The target was an ArnR1-like winged helix-turn-helix domain-containing protein from Archaea; the fold is common among DNA-binding regulators. The binder was a nanobody. Nobody measured binding here: the structures and the effects described are all output from a structure prediction model. Numbering runs sequentially along each chain as shown.

Target sequence: MIKITKTQRLILYSLGQFYKSLNQPLSEKHLKLRTSKIAFIELLLSSRIMGKQERALYKNLETLEDKKLIEYHNRKIKLTEKGVKIIDKINKEVKQFNNVKEYFKEVKKPKRKLQTTIS

Starting design: EVQLVESGGGLVQAGDSLRLSCTASGRISDNVLFAWFRQAPGKEREFVSVITWRHRLTDYADSVRGRFSISADSAKNTVYLQMNSLKPEDTAVYYCAVAPVIDADYVEDVSKYAHWGQGTQVTVSS

Predicted starting complex, target first:
Amino acid sequence: MIKITKTQRLILYSLGQFYKSLNQPLSEKHLKLRTSKIAFIELLLSSRIMGKQERALYKNLETLEDKKLIEYHNRKIKLTEKGVKIIDKINKEVKQFNNVKEYFKEVKKPKRKLQTTIS
Amino acid sequence: EVQLVESGGGLVQAGDSLRLSCTASGRISDNVLFAWFRQAPGKEREFVSVITWRHRLTDYADSVRGRFSISADSAKNTVYLQMNSLKPEDTAVYYCAVAPVIDADYVEDVSKYAHWGQGTQVTVSS
């Protein structure tokens, strides 16, 4: 069982989203997909999604590498098969939260009969 | 639209130093990176160096690491390339390019940059 912190999960999820935004589908074969480390780090810092955790960014990246969830080659960062599997689990969790969000948007649609009887 | 103008090229002797400038005009967001590329006669453009505008993260091609230094001055909208210990192999037209960070997943890839300067010639003689 690979144990990672909430911050490390956020970094991994962000890397998966970065790959996805480049129109490259995330898959178990992503071991061949690389991106420049500098571009990814700049995006993380610019997003401010790390909040006060930005000071620990390099330490968290170090831990992710030590746990074989990411690798570095030639100034590029790459997801390993283990890293992809964790991201897939995170994506399923995000999908569940998004389903909750979408359900409550549907409840507010005017075509639904939410009637109360005055008695 | 962004426009880039390089300057500072010239003819120098091996071992000399030279500083290139790349001045951006027009409206740019600070979510960009700037890169230097170079092209020797008969060769393809090759990556030299990159700097991110907001956080000043830098990287270099192995052939120039330790000799070249990239920097930026946001007050002047200018990126610099300080080139030390120049060699005849550094002879090339040097180009400045800019891209949004989100679009530049491979900072060494010429195709990731839509905005380029006209280039400045650097010639290093023996």

In the starting pose, the binder's CDR2 lay along a target helix, with T52, H55 and L57 around the target's I38, E42 and L45. In CDR3, V101 and I102 covered a greasy patch that included F18, A39 and L43. D105, Y106 and V107 followed the target loop from R34 to S36. The binder's D59, D62 and E108 faced a basic corner formed by the target's R75 and K76.

## Round 1: L57Y, V101F, I102V

The binder's L57 packed on the target's I38, I41 and E42. V101 sat against A39, E42 and L43, and I102 against F18 and L43. With all three mutations in place, predicted binding fell sharply, so the parent sequence stayed as it was. The model gave no reliable placement for the new side chains. One inference is that the larger aromatic rings at 57 and 101 did not fit, but the mutations were not tested separately.

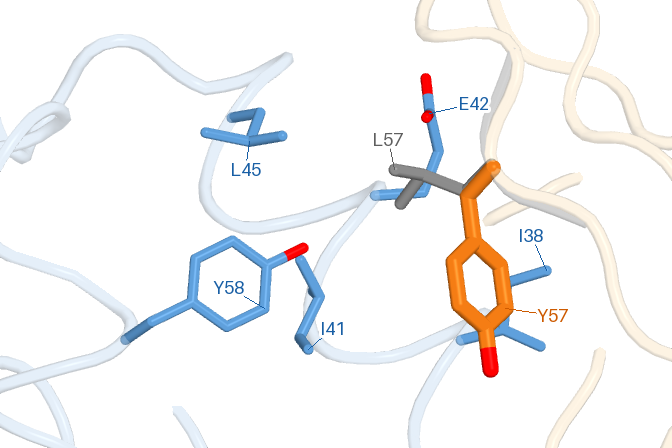
L57Y laid onto the earlier design's pose, with the old side chain gray, the new one orange and target residues I38, I41, E42, L45 and Y58 blue. Here and below, any dashes link polar atoms that lie close in one sampled model; some don't hold up in repeat predictions, and the text doesn't count them.

## Round 2: N31L, D59Q, E108W

N31 lay just within reach of the target's S46. D59 packed on R75 and formed a salt bridge with it, while E108 bridged to both R75 and K76 and hydrogen-bonded to S36. Computationally, the binder carrying these mutations bound unfavorably compared with the parent sequence, which was kept. L31 now packed on L43, and Q59 and W108 still touched the basic corner, but without salt bridges. Losing E108's negative charge there was a likely cost, though the trio hides each share.

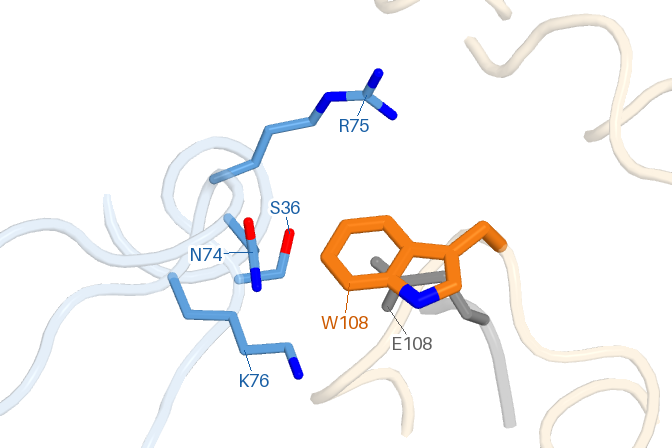
E108W beside target residues S36, N74, R75 and K76.

## Round 3: D59W

This round took D59 alone, again replacing the acid that packed on and paired with the target's R75. By the model's estimate, D59W probably left the binder holding the target about as tightly as before. It was not carried forward. W59 still packed on R75, without the salt bridge. Tryptophan's broad aromatic surface may have made up for the missing charge.

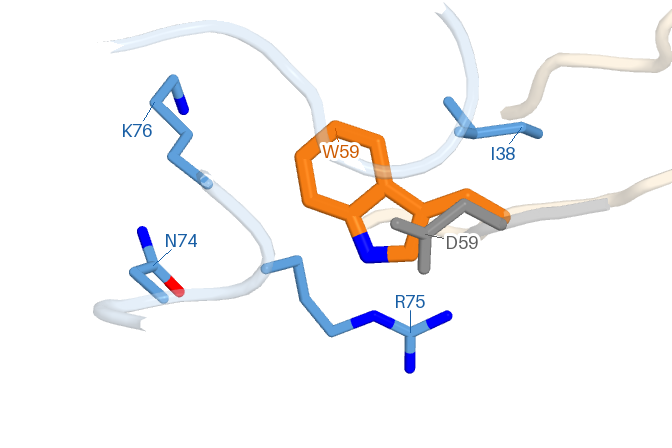
D59W beside target residues I38, N74, R75 and K76.

## Round 4: Y106W

Y106 packed on the target's R34, T35 and K76, and its side chain hydrogen-bonded to the backbone of R34. In comparison to the parent sequence, the binder carrying Y106W showed about the same predicted affinity for the target, and the parent was retained. W106 kept its packing on R34 and K76 but lost the hydrogen bond, and E108 lost its own to S36. Presumably one large aromatic stood in well enough for another.

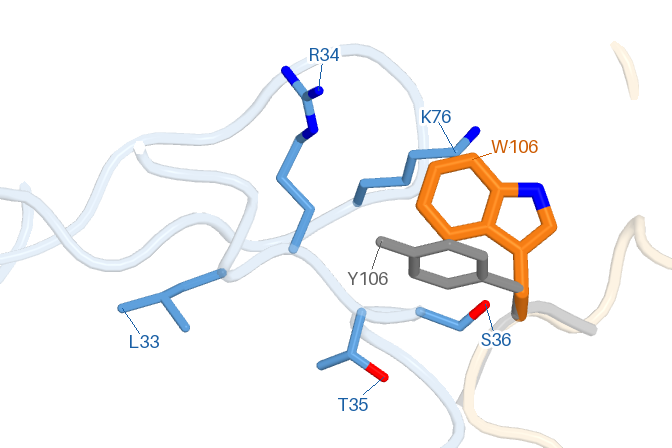
Y106W beside target residues L33, R34, T35, S36 and K76.

## Round 5: T52Y

T52, a small residue in CDR2, packed on the target's I38 and E42 and hydrogen-bonded to E42. With T52Y in place, the binder was predicted to underperform the parent sequence by a wide margin, and the mutation was dropped. The model could not place Y52 dependably, so there were no new contacts to read. Tyrosine keeps a hydroxyl group, so its much greater size is the likelier problem.

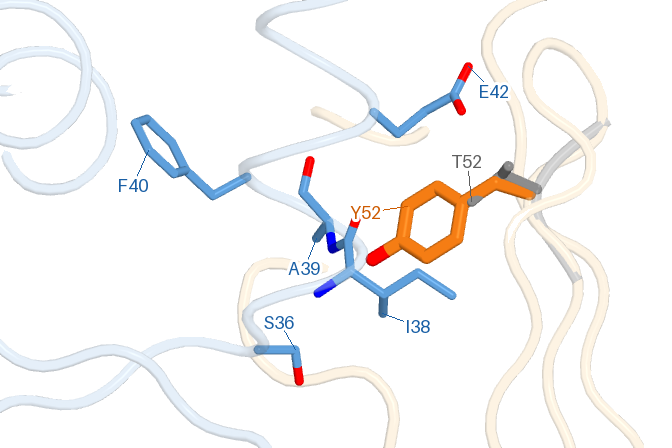
T52Y laid onto the earlier design's pose, beside target residues S36, I38, A39, F40 and E42.

## Round 6: S111G

S111 belongs to CDR3 but had no steady contact with the target. With S111G in place, predicted binding stayed about level, and the parent sequence was left unchanged. G111 made no steady contact either. The likely reason is simply that this side chain played little part in the interface.

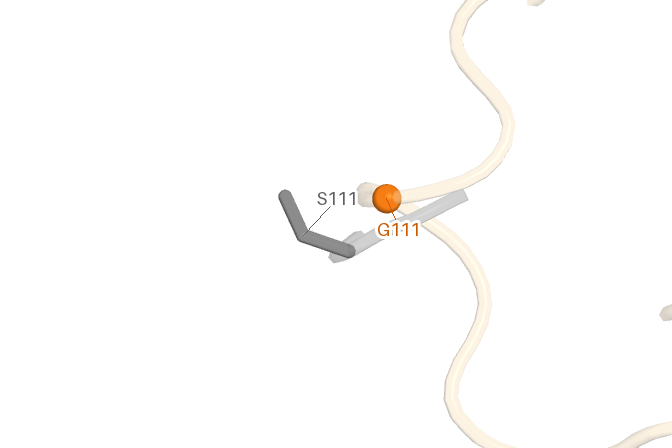
S111G, with no target residue close enough to be drawn.

## Round 7: H55R

H55 hydrogen-bonded to the target's E42 and packed on E42, L45 and S46. Computationally, the binder carrying H55R bound unfavorably compared with the parent sequence, which stayed in place. R55 still packed on E42 and L45, and its side chain hydrogen-bonded to the backbone of L45, but the bond to E42 was gone. Elsewhere, R54 lost its hydrogen bond to S46, D59 its salt bridge with R75, and E108 its hydrogen bond to S36. R55 also came close to the target's R48, where two positive charges would be expected to repel.

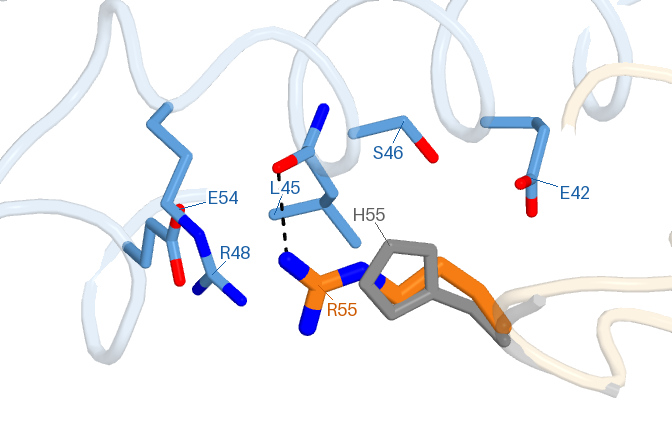
H55R beside target residues E42, L45, S46, R48 and E54.

## Round 8: V101Q

V101 packed on the target's A39, E42 and L43. By the model's reckoning, V101Q probably left the binder gripping the target less tightly, and it was not kept. Q101 touched only E42. Nearby, T52 lost its packing on I38, I102 its packing on L43, and D105 a backbone hydrogen bond to T35. A polar side chain was probably a poor match for the greasy surface of A39 and L43.

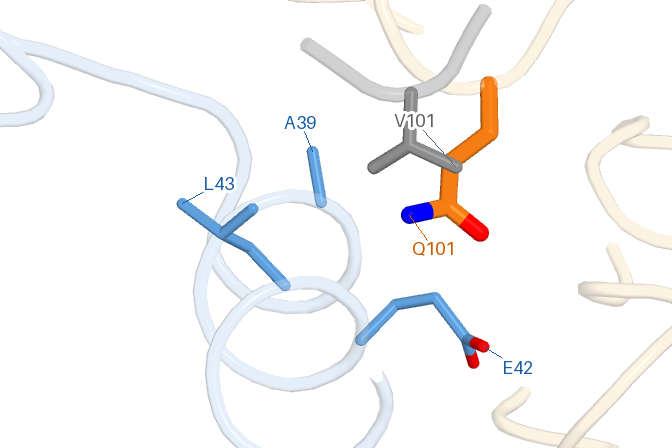
V101Q beside target residues A39, E42 and L43.

## Round 9: I102R

I102 packed on the target's F18 and L43. In comparison to the parent sequence, the binder carrying I102R showed a gain in predicted affinity for the target, and it became the new parent. R102 kept L43 but gave up F18. N31 gained a hydrogen bond to S46 and H55 a backbone one to E42, while R54 lost its bond to S46 and E108 its bond to S36. With gains and losses so mixed, the contacts do not explain the improvement.

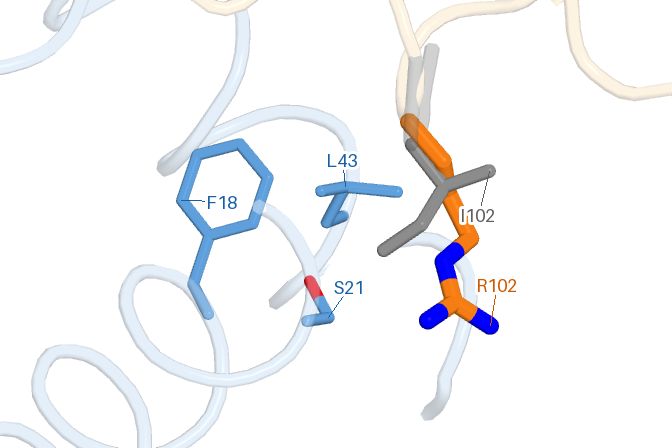
I102R beside target residues F18, S21 and L43.

## Round 10: T52F, H55F, D59H

In the new parent, T52 still packed on the target's I38 and E42 and hydrogen-bonded to E42. H55 bonded to E42 through both side chain and backbone and packed on E42, L45 and S46, while D59 packed on R75. With the three mutations in place, the binder was predicted to fall far short of the parent sequence, which was kept. The pose itself changed: F52 packed on L22 and L33, F55 on F18 and L43, and H59 on L33. The new phenylalanines may have favored this greasy patch over the polar contacts with E42.

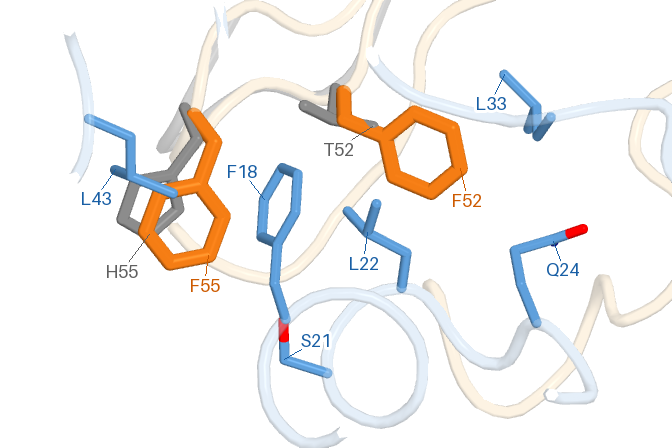
H55F and T52F, with the old binder laid onto the new pose, beside target residues F18, S21, L22, Q24, L33 and L43.

## Round 11: R54K, L57F, R102L

R54 only grazed the target's E42 and S46, L57 packed on I38, I41 and E42, and R102 packed on L43. With these mutations in place, predicted binding dropped steeply, and the parent sequence remained. K54 and L102 kept much the same neighbors, and F57 added L45. V50 gained packing on I38, while T52 lost it and N31 lost its hydrogen bond to S46. These modest shifts do not account for so large a drop.

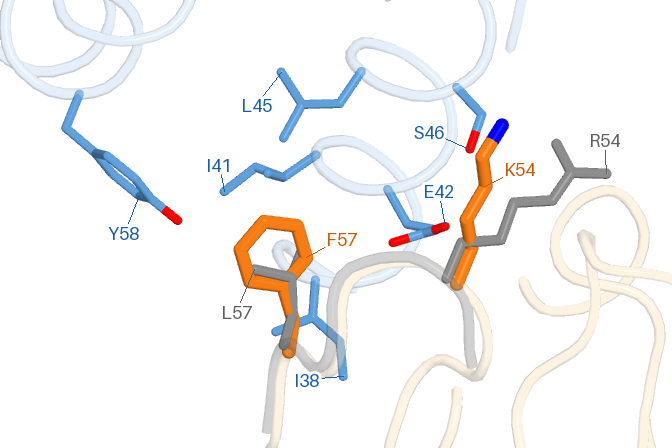
L57F and R54K beside target residues I38, I41, E42, L45, S46 and Y58.

## Round 12: N31D, E108D, S111G

N31 hydrogen-bonded to the target's E42 and S46 and packed on E42. E108 formed a salt bridge with K76, and S111 touched nothing steadily. Computationally, the binder carrying this trio bound less favorably than the parent sequence, which was retained. D108 bridged to both R75 and K76, but D31 lost its contacts, and G111 made none. R54 regained a hydrogen bond to S46, while H55 lost its backbone bond to E42 and R102 its packing on L43. Repulsion between D31 and the target's E42, both acidic, is a plausible cause.

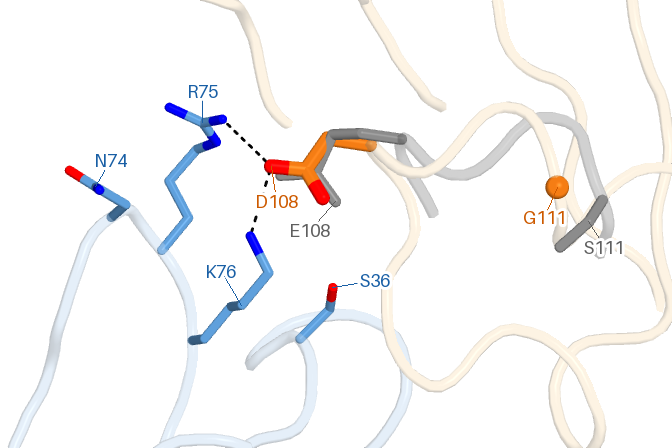
E108D and S111G beside target residues S36, N74, R75 and K76.

## Round 13: N31H, V50L, T58Y

N31 again offered its hydrogen bonds to the target's E42 and S46, while V50 and T58 sat at the margin of I38. The three mutations probably left the binder holding the target less tightly, according to the model, so the parent sequence stood. H31 packed on S46 without hydrogen bonds, L50 packed on I38, and Y58 remained marginal. R54 gained a hydrogen bond to S46 and Y60 a backbone one to R75, but T52 and V107 lost their packing on I38. The larger L50 may have crowded them out.

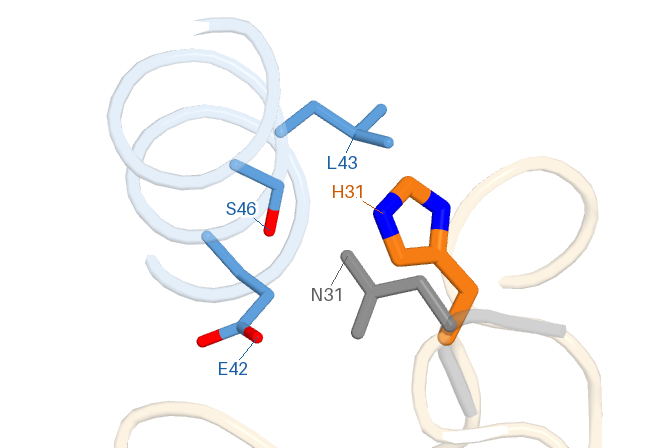
N31H beside target residues E42, L43 and S46.

## Round 14: R102Y, D105I, V107N

R102 packed on the target's L43. D105 packed on L22 and made backbone hydrogen bonds to T35 and S36. V107 made a backbone bond to S36 and packed on S36 and I38. In comparison to the parent sequence, this binder showed a loss of predicted affinity for the target, and the parent was kept. Y102 packed on F18, L22 and L43 and hydrogen-bonded to S21. I105 packed on F18, T35 and A39, keeping a backbone bond to S36. N107 made no steady contact. V50 gained packing on I38, but T52 lost it, and N31 lost its bond to S46. Polar N107 was probably a poor partner for I38.

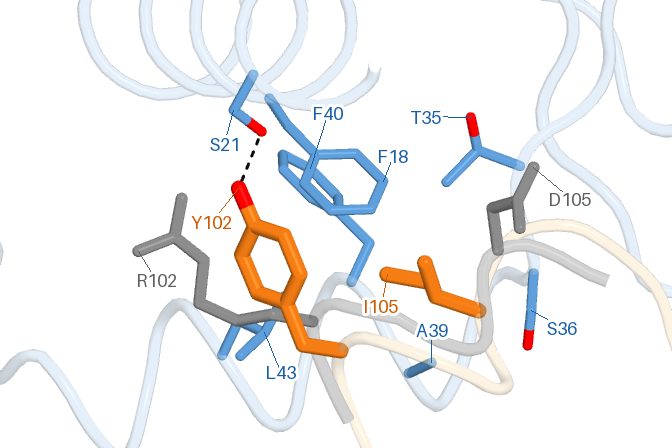
D105I and R102Y beside target residues F18, S21, T35, S36, A39, F40 and L43.

## Round 15: N31H, T58W, R102G

N31 hydrogen-bonded to the target's E42 and S46, T58 skirted I38, and R102 packed on L43. With the three mutations in place, the binder was predicted to underperform the parent sequence, which did not change. H31 and W58 made only marginal contact, with S46 and I38 respectively, and G102 scarcely reached F18, L22 or L43. V50 gained packing on I38, while H55 lost its backbone bond to E42. Glycine has no side chain with which to cover L43, a likely part of the loss.

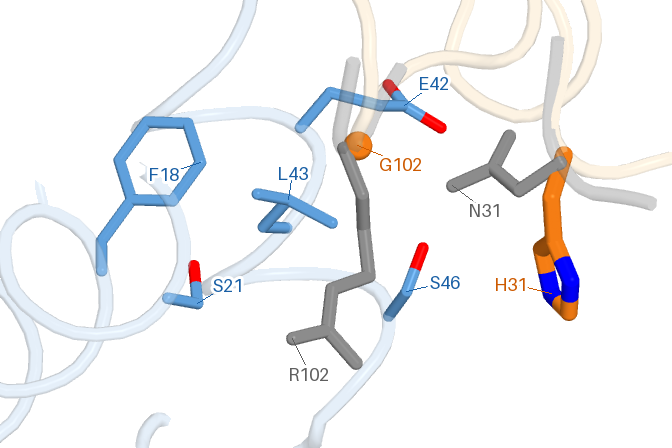
R102G and N31H beside target residues F18, S21, E42, L43 and S46.

## Round 16: D105M

D105 packed on the target's L22 and made backbone hydrogen bonds to T35 and S36. With D105M in place, predicted binding fell, and the parent sequence held. M105 packed widely, on F18, L22, T35, A39, F40 and L43, and kept a backbone bond to S36. D59 gained packing on I38, N31 lost its bond to S46, and H55 lost its backbone bond to E42. The contacts do not explain the result, since more greasy packing would ordinarily be expected to help.

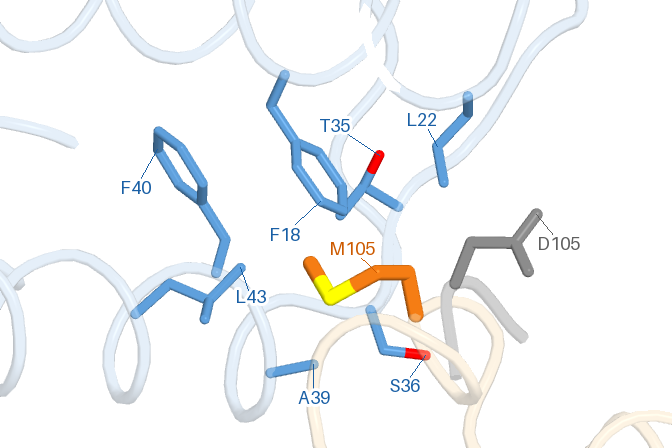
D105M beside target residues F18, L22, T35, S36, A39, F40 and L43.

## Round 17: A104L, D105M, Y106D

A104 sat at the edge of the target's S36 and A39. D105 packed on L22 with backbone bonds to T35 and S36, and Y106 packed on R34, T35 and K76. Computationally, the binder carrying all three mutations bound favorably compared with the parent sequence and replaced it. M105 packed on Y19, L22, Q24 and L33, keeping a backbone bond to S36, and D106 formed a salt bridge with K76. L104 stayed marginal, near F18 and A39. V50 gained packing on I38, while N31 and H55 lost the same bonds as in round 16. The new opposite-charge pair with K76 probably helped, but the mutations were not separated.

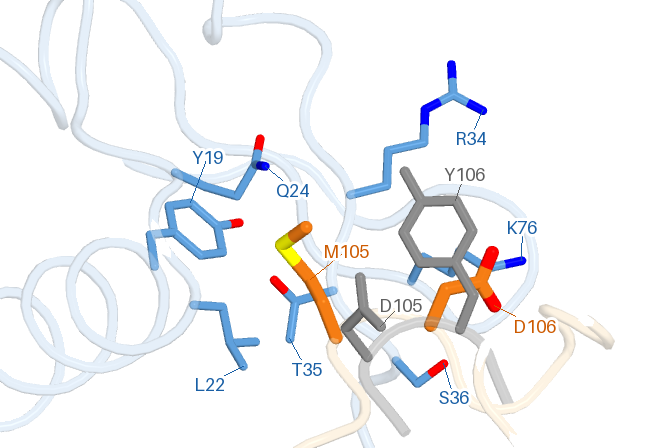
D105M and Y106D beside target residues Y19, L22, Q24, R34, T35, S36 and K76.

## The final design

The round 17 binder was the overall best, with predicted binding far better than the starting design's. It carried I102R, A104L, D105M and Y106D.

Final design: EVQLVESGGGLVQAGDSLRLSCTASGRISDNVLFAWFRQAPGKEREFVSVITWRHRLTDYADSVRGRFSISADSAKNTVYLQMNSLKPEDTAVYYCAVAPVRDLMDVEDVSKYAHWGQGTQVTVSS

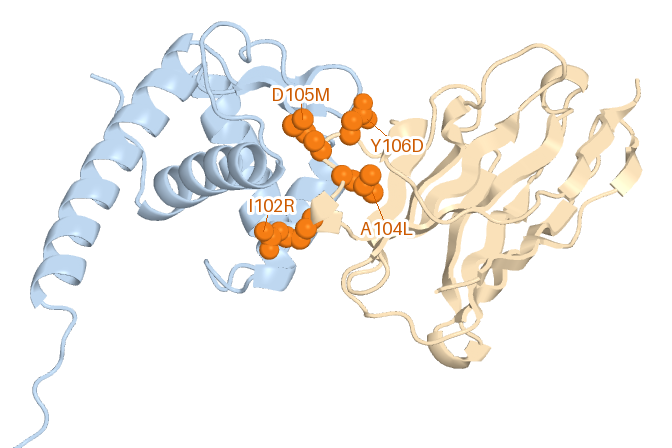
The whole final complex, with the target pale blue, the binder pale orange and the side chains that differ from the start shown as orange spheres.

## What this target wants from a binder

The predictions favor a compact CDR2 against the target helix around I38 and E42. Position 52 wanted something small that could hydrogen-bond to E42: tyrosine alone was predicted to be very costly, and phenylalanine failed in company. Histidine suited 55 better than arginine. Leucine at 57 was the safe choice, although its aromatic replacements were only tried alongside other mutations.

In CDR3, valine at 101 suited the greasy A39 and L43, and glutamine did not. Arginine was favored at 102, for reasons the contacts leave open. Methionine at 105 was predicted to hurt alone but belonged to the winning trio with L104 and D106, so it should be judged with its neighbors. Valine at 107 appeared worth keeping, since its one replacement, tested in a group, lost contact.

The basic corner at R75 and K76 favored acidic partners, notably E108 and D106, but not every charge was essential: D59W held level. N31 was never improved upon, though each replacement came in a group. The predictions advise against bulk at 52, added positive charge near R48 and polar side chains facing A39 and L43.